# Nanobody substitutions against an Evtepia MarR family regulator

The target was a MarR family winged helix-turn-helix transcriptional regulator from Evtepia.

Target sequence: METLNHRAYQVTQLACIVNQLHRMAMRMPPDVLPSGMTISQLSTIGFLYFSQQGDVYQKDIESFFKLRRSTVSSQLDTLEKKGLIQRVPVSHDARLKKLVLTEEGLRISGQVLLVLEQMNDFMIQGLSQEETVVLTNLLRKIEQNLSRIG

Starting nanobody, numbered sequentially along the chain: QVQLQESGGGLVQAGGSLRLSCTASGRTSSILAMGWFRQAPGKDREFVAAISSRGDGTDNAGSVKGRFTISRDNAKNTVYLQMNSLKPEDTAVYYCAATTRPYSRRSGNYDYWGQGTQVTVSS

Folding the sequences together gives this model.
Amino acid sequence: METLNHRAYQVTQLACIVNQLHRMAMRMPPDVLPSGMTISQLSTIGFLYFSQQGDVYQKDIESFFKLRRSTVSSQLDTLEKKGLIQRVPVSHDARLKKLVLTEEGLRISGQVLLVLEQMNDFMIQGLSQEETVVLTNLLRKIEQNLSRIG
Amino acid sequence: QVQLQESGGGLVQAGGSLRLSCTASGRTSSILAMGWFRQAPGKDREFVAAISSRGDGTDNAGSVKGRFTISRDNAKNTVYLQMNSLKPEDTAVYYCAATTRPYSRRSGNYDYWGQGTQVTVSS
């Protein structure tokens, strides 16, 4: 505990961690996933895969990931251009489009989940089960604080 | 420090099914993925399927997609390969493999290997 004078800002530590996670995702072996996929793109595919029993709309992505509408719209455009998702009209509201994985999106979903699970396992190595629960709760509180700003 | 034991191989007619099992023992907590490779006579060892340590993610080679399903029972430290609609081309020695490194389909990425189980599909 006598680590670093306690004046180190946690926001700086988190920025370093985010950079490390980003590098890990970008450097996945080329035989596993299309190169250059971001953690956000991987997470969105994972979310869609686990949500296949219901309709998913852009608003659900915004709410779940705490992202601005423009950010989500740009991400979904990129995934659609890559042929991994489609926007499909719903029969009762022509203005409303649900998000679905394409055949290619479904094909890579298993590989996406492998990568995400592995990244998580690397991150929590050496933590006890109790520590991971505390970490999850603390991250949720930090996320809530930050979401109030925008 | 990890031992892998395969079982379930055998002789089956084309169109039939087999289920392979692979039980891991030893220091299994460091395993990040487990999978199956196969090697037919005169050919290189090829990737068949893999599953993540918790079982959420799977990866199947194109040649077996739709016919083979990988799954796991974490309480038993056992990975299964359900092989349906078997073809003579599936005849091979099937190897269970495990890795403690970032996932890849390449056999060189796997640190631990079983001794193999023969699967023979007759026409």

All structures and binding effects were computed with a model, not measured.

## Leucine in place of Gly55, lysines in place of Ser104 and Arg106

In the nanobody, Gly55 (CDR2) grazed target Glu117, while in CDR3, Ser104 hydrogen-bonded to target Asp31 and Arg106 brushed it. These substitutions, placed in the starting design, shifted predicted binding very unfavorably. No reliable pose emerged, and the cause could not be isolated.

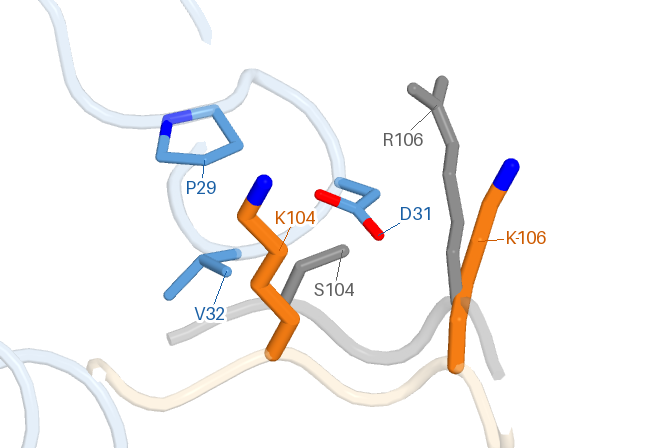
Lysines in place of Ser104 and Arg106 near target Pro29, Asp31 and Val32, with old side chains gray, new ones orange and target residues blue. Here and below, any dashes link polar atoms that lie close in one sampled model; a bond that most other predictions lack is treated as absent in the text.

## Threonine in place of Ile31, glutamate in place of Asp56, tyrosine in place of Arg105

Ile31 (CDR1) had no steady contact, Asp56 (CDR2) lay against target Phe50 near the like-charged Glu117, and Arg105 (CDR3) made a backbone hydrogen bond to target Asp31. With all three substitutions in place, predicted binding was stronger, and this variant became the parent.

Thr31 grazed target Asp121, Glu56 kept the same neighbors, and Tyr105 packed against target Val32 and Leu114. Binder Thr100 gained a backbone hydrogen bond to target Gln125, while binder Leu32 and Tyr103 lost packing. No substitution could be credited individually.

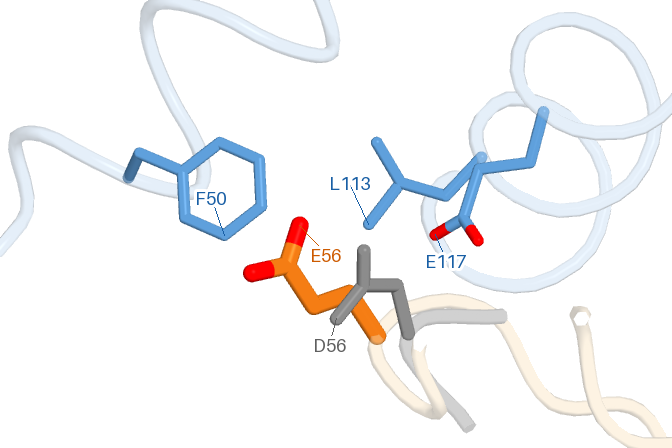
Glutamate in place of Asp56, with target Phe50, Leu113 and Glu117.

## Isoleucine in place of Ser52

Ser52 (CDR2) sat against target Leu114 and Glu117, hydrogen-bonding to the latter. With isoleucine installed, the nanobody was predicted to be a far inferior binder and had no dependable pose. Lost hydrogen bonding and added bulk probably both hurt.

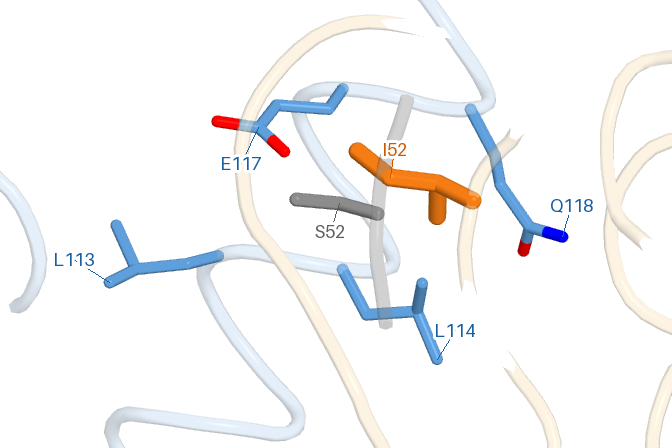
Isoleucine in place of Ser52, with target Leu113, Leu114, Glu117 and Gln118.

## Glutamine in place of Thr100

Thr100 (CDR3) made a backbone hydrogen bond to target Gln125. Per the model, binding after the substitution moved neither up nor down, and the parent was kept. Glutamine preserved the bond, which presumably depended little on the side chain.

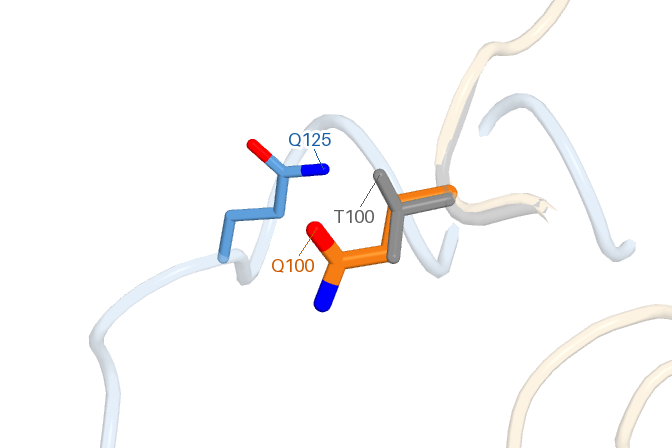
Glutamine in place of Thr100, with target Gln125.

## Tyrosine in place of Asp59

Asp59 (CDR2) packed against target Gln111 and hydrogen-bonded to it. Tyrosine, placed in the parent, shifted predicted binding sharply for the worse. The model could not settle on a pose, perhaps because the ring was too large to replace a compact hydrogen-bond acceptor.

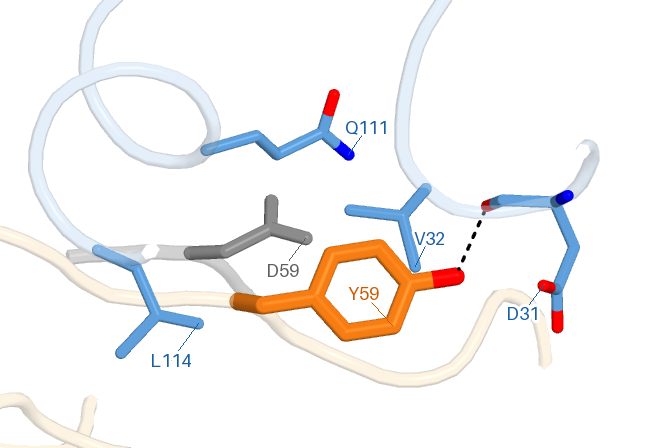
Tyrosine in place of Asp59, with target Asp31, Val32, Gln111 and Leu114.

## Glutamate in place of Gly108

Gly108 (CDR3) had no steady contact with the target. With glutamate in place, modelled binding was stronger, and the variant became the parent.

Glu108 made no steady contact either, so it may have acted through loop shape. Binder Tyr103 gained packing against target Val32 and Leu114, and Tyr105 gained a backbone hydrogen bond to target Asp31. Binder Thr100, Pro102 and Tyr105 lost contacts with target Gln125, Phe122 and Leu114, respectively.

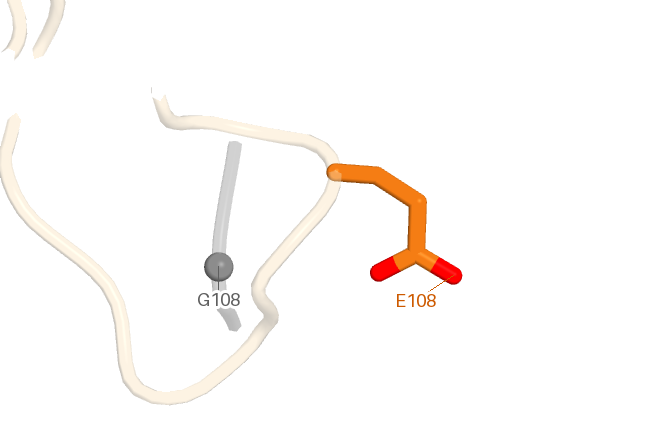
Glutamate in place of Gly108, with the old binder laid onto the new pose and no target residue close enough to draw.

## Isoleucine in place of Tyr103

Tyr103 (CDR3) lay against target Val32 and Leu114 and made a backbone hydrogen bond to Gln118. With isoleucine installed, the nanobody was predicted to be an inferior binder.

Ile103 kept the bond and packed against target Gln118, and binder Pro102 regained target Phe122. The shorter side chain no longer covered target Val32 and Leu114, which likely explained the decline.

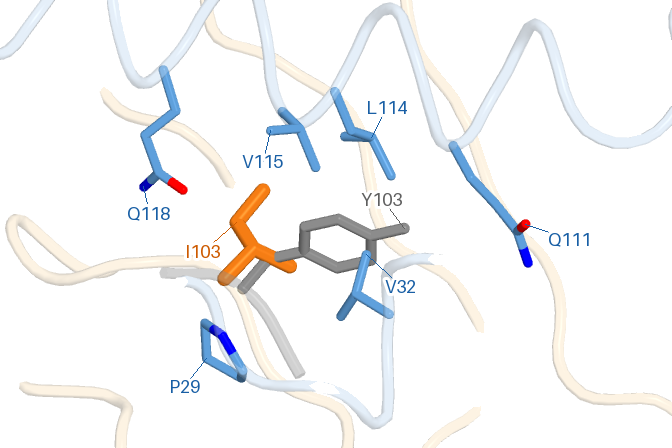
Isoleucine in place of Tyr103, with target Pro29, Val32, Gln111, Leu114, Val115 and Gln118.

## Isoleucine in place of Thr31

Thr31 only grazed target Asp121. Per the model, binding after this reversion moved steeply downward, with no reliable pose. So slight a contact did not explain the drop. The starting design had docked with isoleucine here, suggesting that the effect depended on the other substitutions.

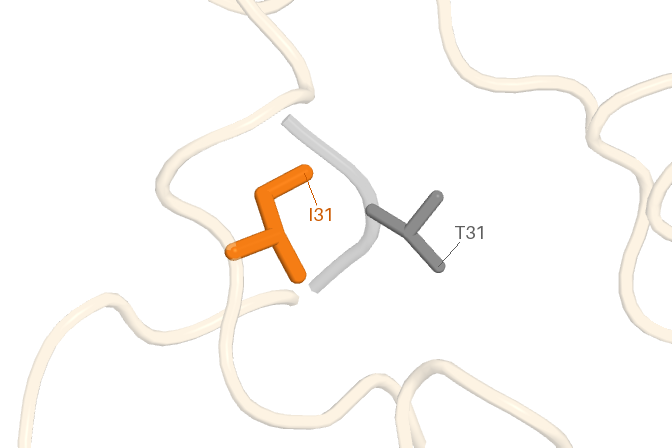
Isoleucine in place of Thr31, laid onto the parent's pose, with no target residue close enough to draw.

## Threonine in place of Tyr105

Tyr105 packed against target Asp31 and Val32, hydrogen-bonded to Gln111, and bonded to Asp31 through its backbone. Threonine, placed in the parent, left predicted binding about where it was and was not carried forward. It kept the backbone bond and added another hydrogen bond to target Asp31, possibly offsetting the ring's lost contacts.

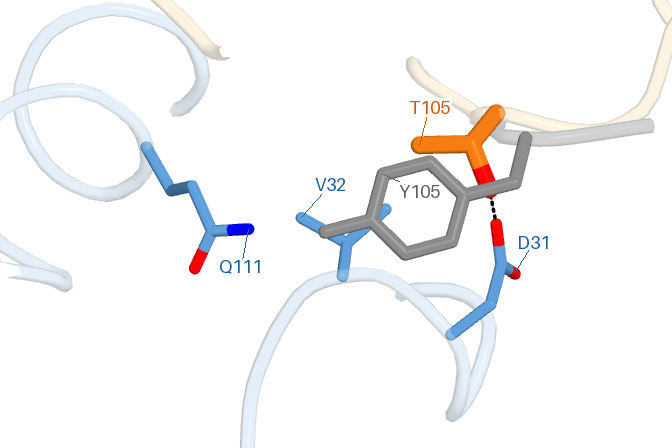
Threonine in place of Tyr105, with target Asp31, Val32 and Gln111.

## Methionine in place of Ile51

Ile51 (CDR2) made only glancing contact with target Leu114. With methionine in place, computed binding was about the same, and the parent stood. Met51 was equally peripheral, which probably explained the tolerance.

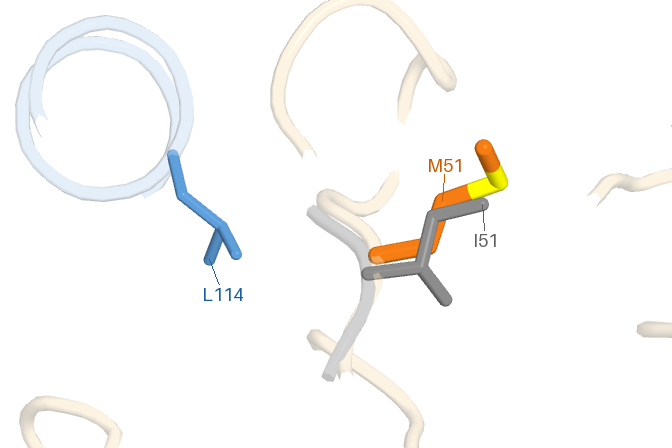
Methionine in place of Ile51, with target Leu114.

## Asparagine in place of Ser53, glutamate in place of Gly57, threonine in place of Tyr105

In CDR2, Ser53 hydrogen-bonded to target Asp121, and Gly57 skimmed target Gly110, Leu113, Leu114 and Glu117. Tyr105 contacted target Asp31, Val32 and Gln111. With these substitutions installed, the nanobody was predicted to be a much poorer binder, lacking a credible pose.

Thr105 alone had been neutral, so suspicion fell on CDR2. Glu57 may have crowded the target helix or been repelled by its Glu117, but Asn53 could also have been responsible.

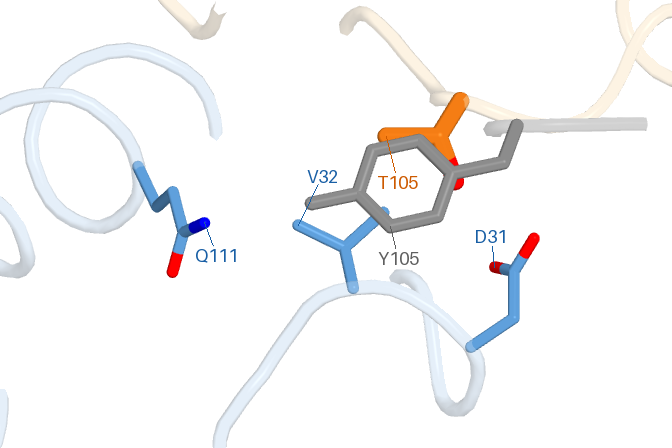
Threonine in place of Tyr105, laid onto the parent's pose, with target Asp31, Val32 and Gln111.

## Alanine in place of Gly57, glutamate in place of Arg101, lysine in place of Tyr103

Gly57 skimmed the target helix. Arg101 (CDR3) and Tyr103 made backbone hydrogen bonds to target Gln118, and Tyr103 covered target Val32 and Leu114. Per the model, binding moved far downward, and no pose was trustworthy. Lysine plausibly suited that hydrophobic patch poorly, although the substitutions were not separated.

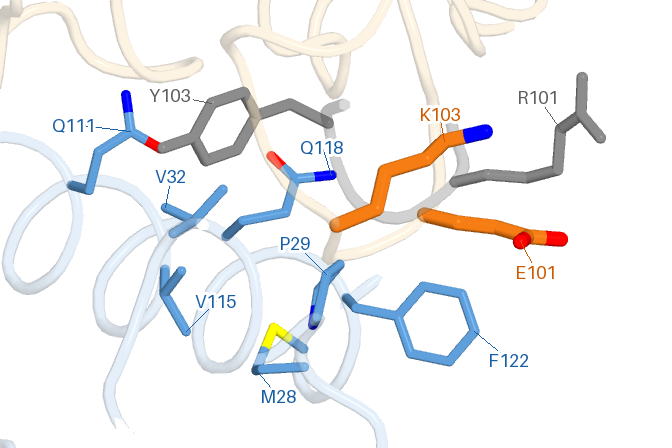
Lysine in place of Tyr103 and glutamate in place of Arg101, with target Met28, Pro29, Val32, Gln111, Val115, Gln118 and Phe122.

## Histidine in place of Ala33

Ala33 (CDR1) rested against target Gln118. Histidine, placed in the parent, shifted predicted binding unfavorably. It touched target Glu117 as well as Gln118, but binder Tyr105 lost its backbone bond to target Asp31. The added bulk may have nudged the nanobody out of position.

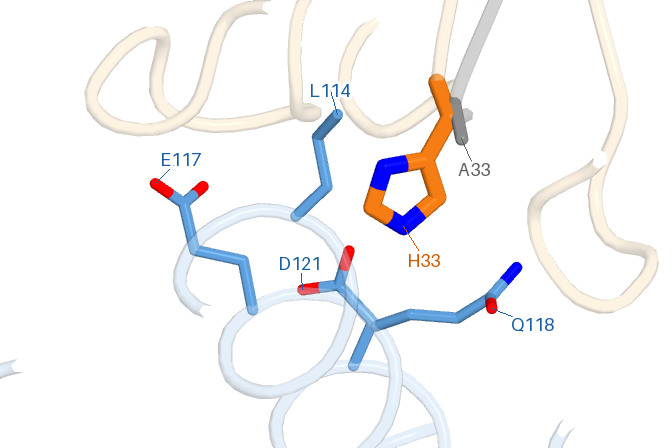
Histidine in place of Ala33, with target Leu114, Glu117, Gln118 and Asp121.

## Tyrosine in place of Pro102

Pro102 (CDR3) lay against target Met28 and Pro29. With tyrosine in place, predicted binding was much stronger, and the variant became the parent.

Tyr102 packed against target Met24, Arg27, Met28, Pro29, Val115, Met119 and Phe122, and hydrogen-bonded to the Met24 backbone. The ring appeared to fill a largely hydrophobic pocket that proline had only bordered, with the hydroxyl providing a polar anchor.

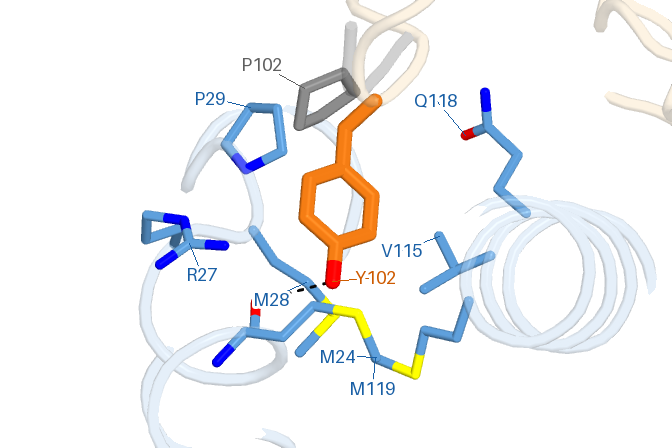
Tyrosine in place of Pro102, with target Met24, Arg27, Met28, Pro29, Val115, Gln118 and Met119.

## Lysine in place of Ala33, alanine in place of Ser52, leucine in place of Tyr103

Ala33 touched target Gln118, Ser52 hydrogen-bonded to target Glu117, and Tyr103 packed against target Val32, Leu114, Val115 and Gln118. With these substitutions installed, the nanobody was predicted to be a far weaker binder, with no convincing pose. Each position had already fared badly with another replacement, so any could have contributed.

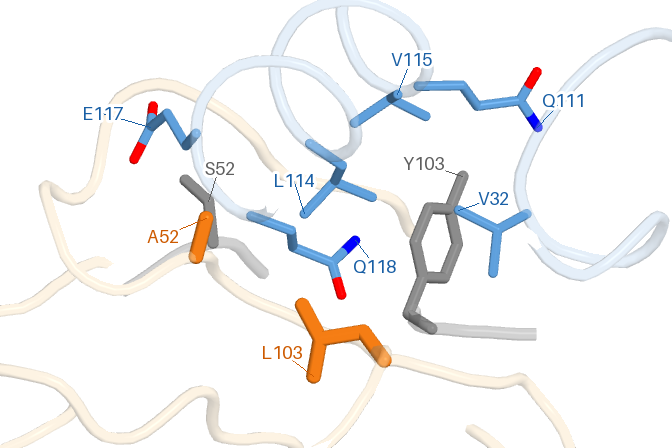
Leucine in place of Tyr103 and alanine in place of Ser52, with target Val32, Gln111, Leu114, Val115, Glu117 and Gln118.

## Final design and target preferences

The best design carried Thr31, Glu56, Tyr102, Tyr105 and Glu108. It was predicted to bind far better than the starting nanobody, through a confidently modelled interface.

Final sequence: QVQLQESGGGLVQAGGSLRLSCTASGRTSSTLAMGWFRQAPGKDREFVAAISSRGEGTDNAGSVKGRFTISRDNAKNTVYLQMNSLKPEDTAVYYCAATTRYYSYRSENYDYWGQGTQVTVSS

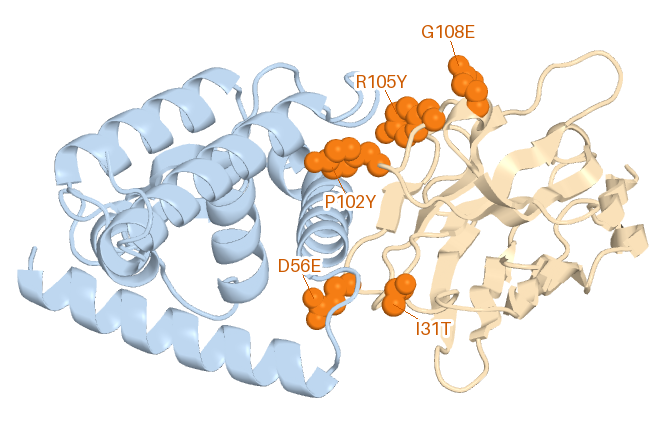
The final complex, with the target pale blue, the binder pale orange and side chains that differ from the start as orange spheres.

The predictions favored aromatic side chains in CDR3: Tyr102 in the target pocket lined by Met24, Met28, Val115, Met119 and Phe122, and Tyr103 across target Val32 and Leu114. Around these lay polar contacts. Binder Ser52, Ser53 and Arg54 engaged target Glu117 and Asp121, Asp59 bonded to target Gln111, and binder residues 104 to 106 held target Asp31. Backbone hydrogen bonds tied the nanobody to target Gly110 and Gln118.

The model also preferred Thr31 and Glu108 in the binder despite little or no direct contact, and tolerated the replacements tried singly at 51, 100 and 105. It disfavored bulkier residues at 33, 52 and 59 and loss of the ring at 103. Replacing Gly55 or Gly57 looked risky, though both were changed only alongside other substitutions.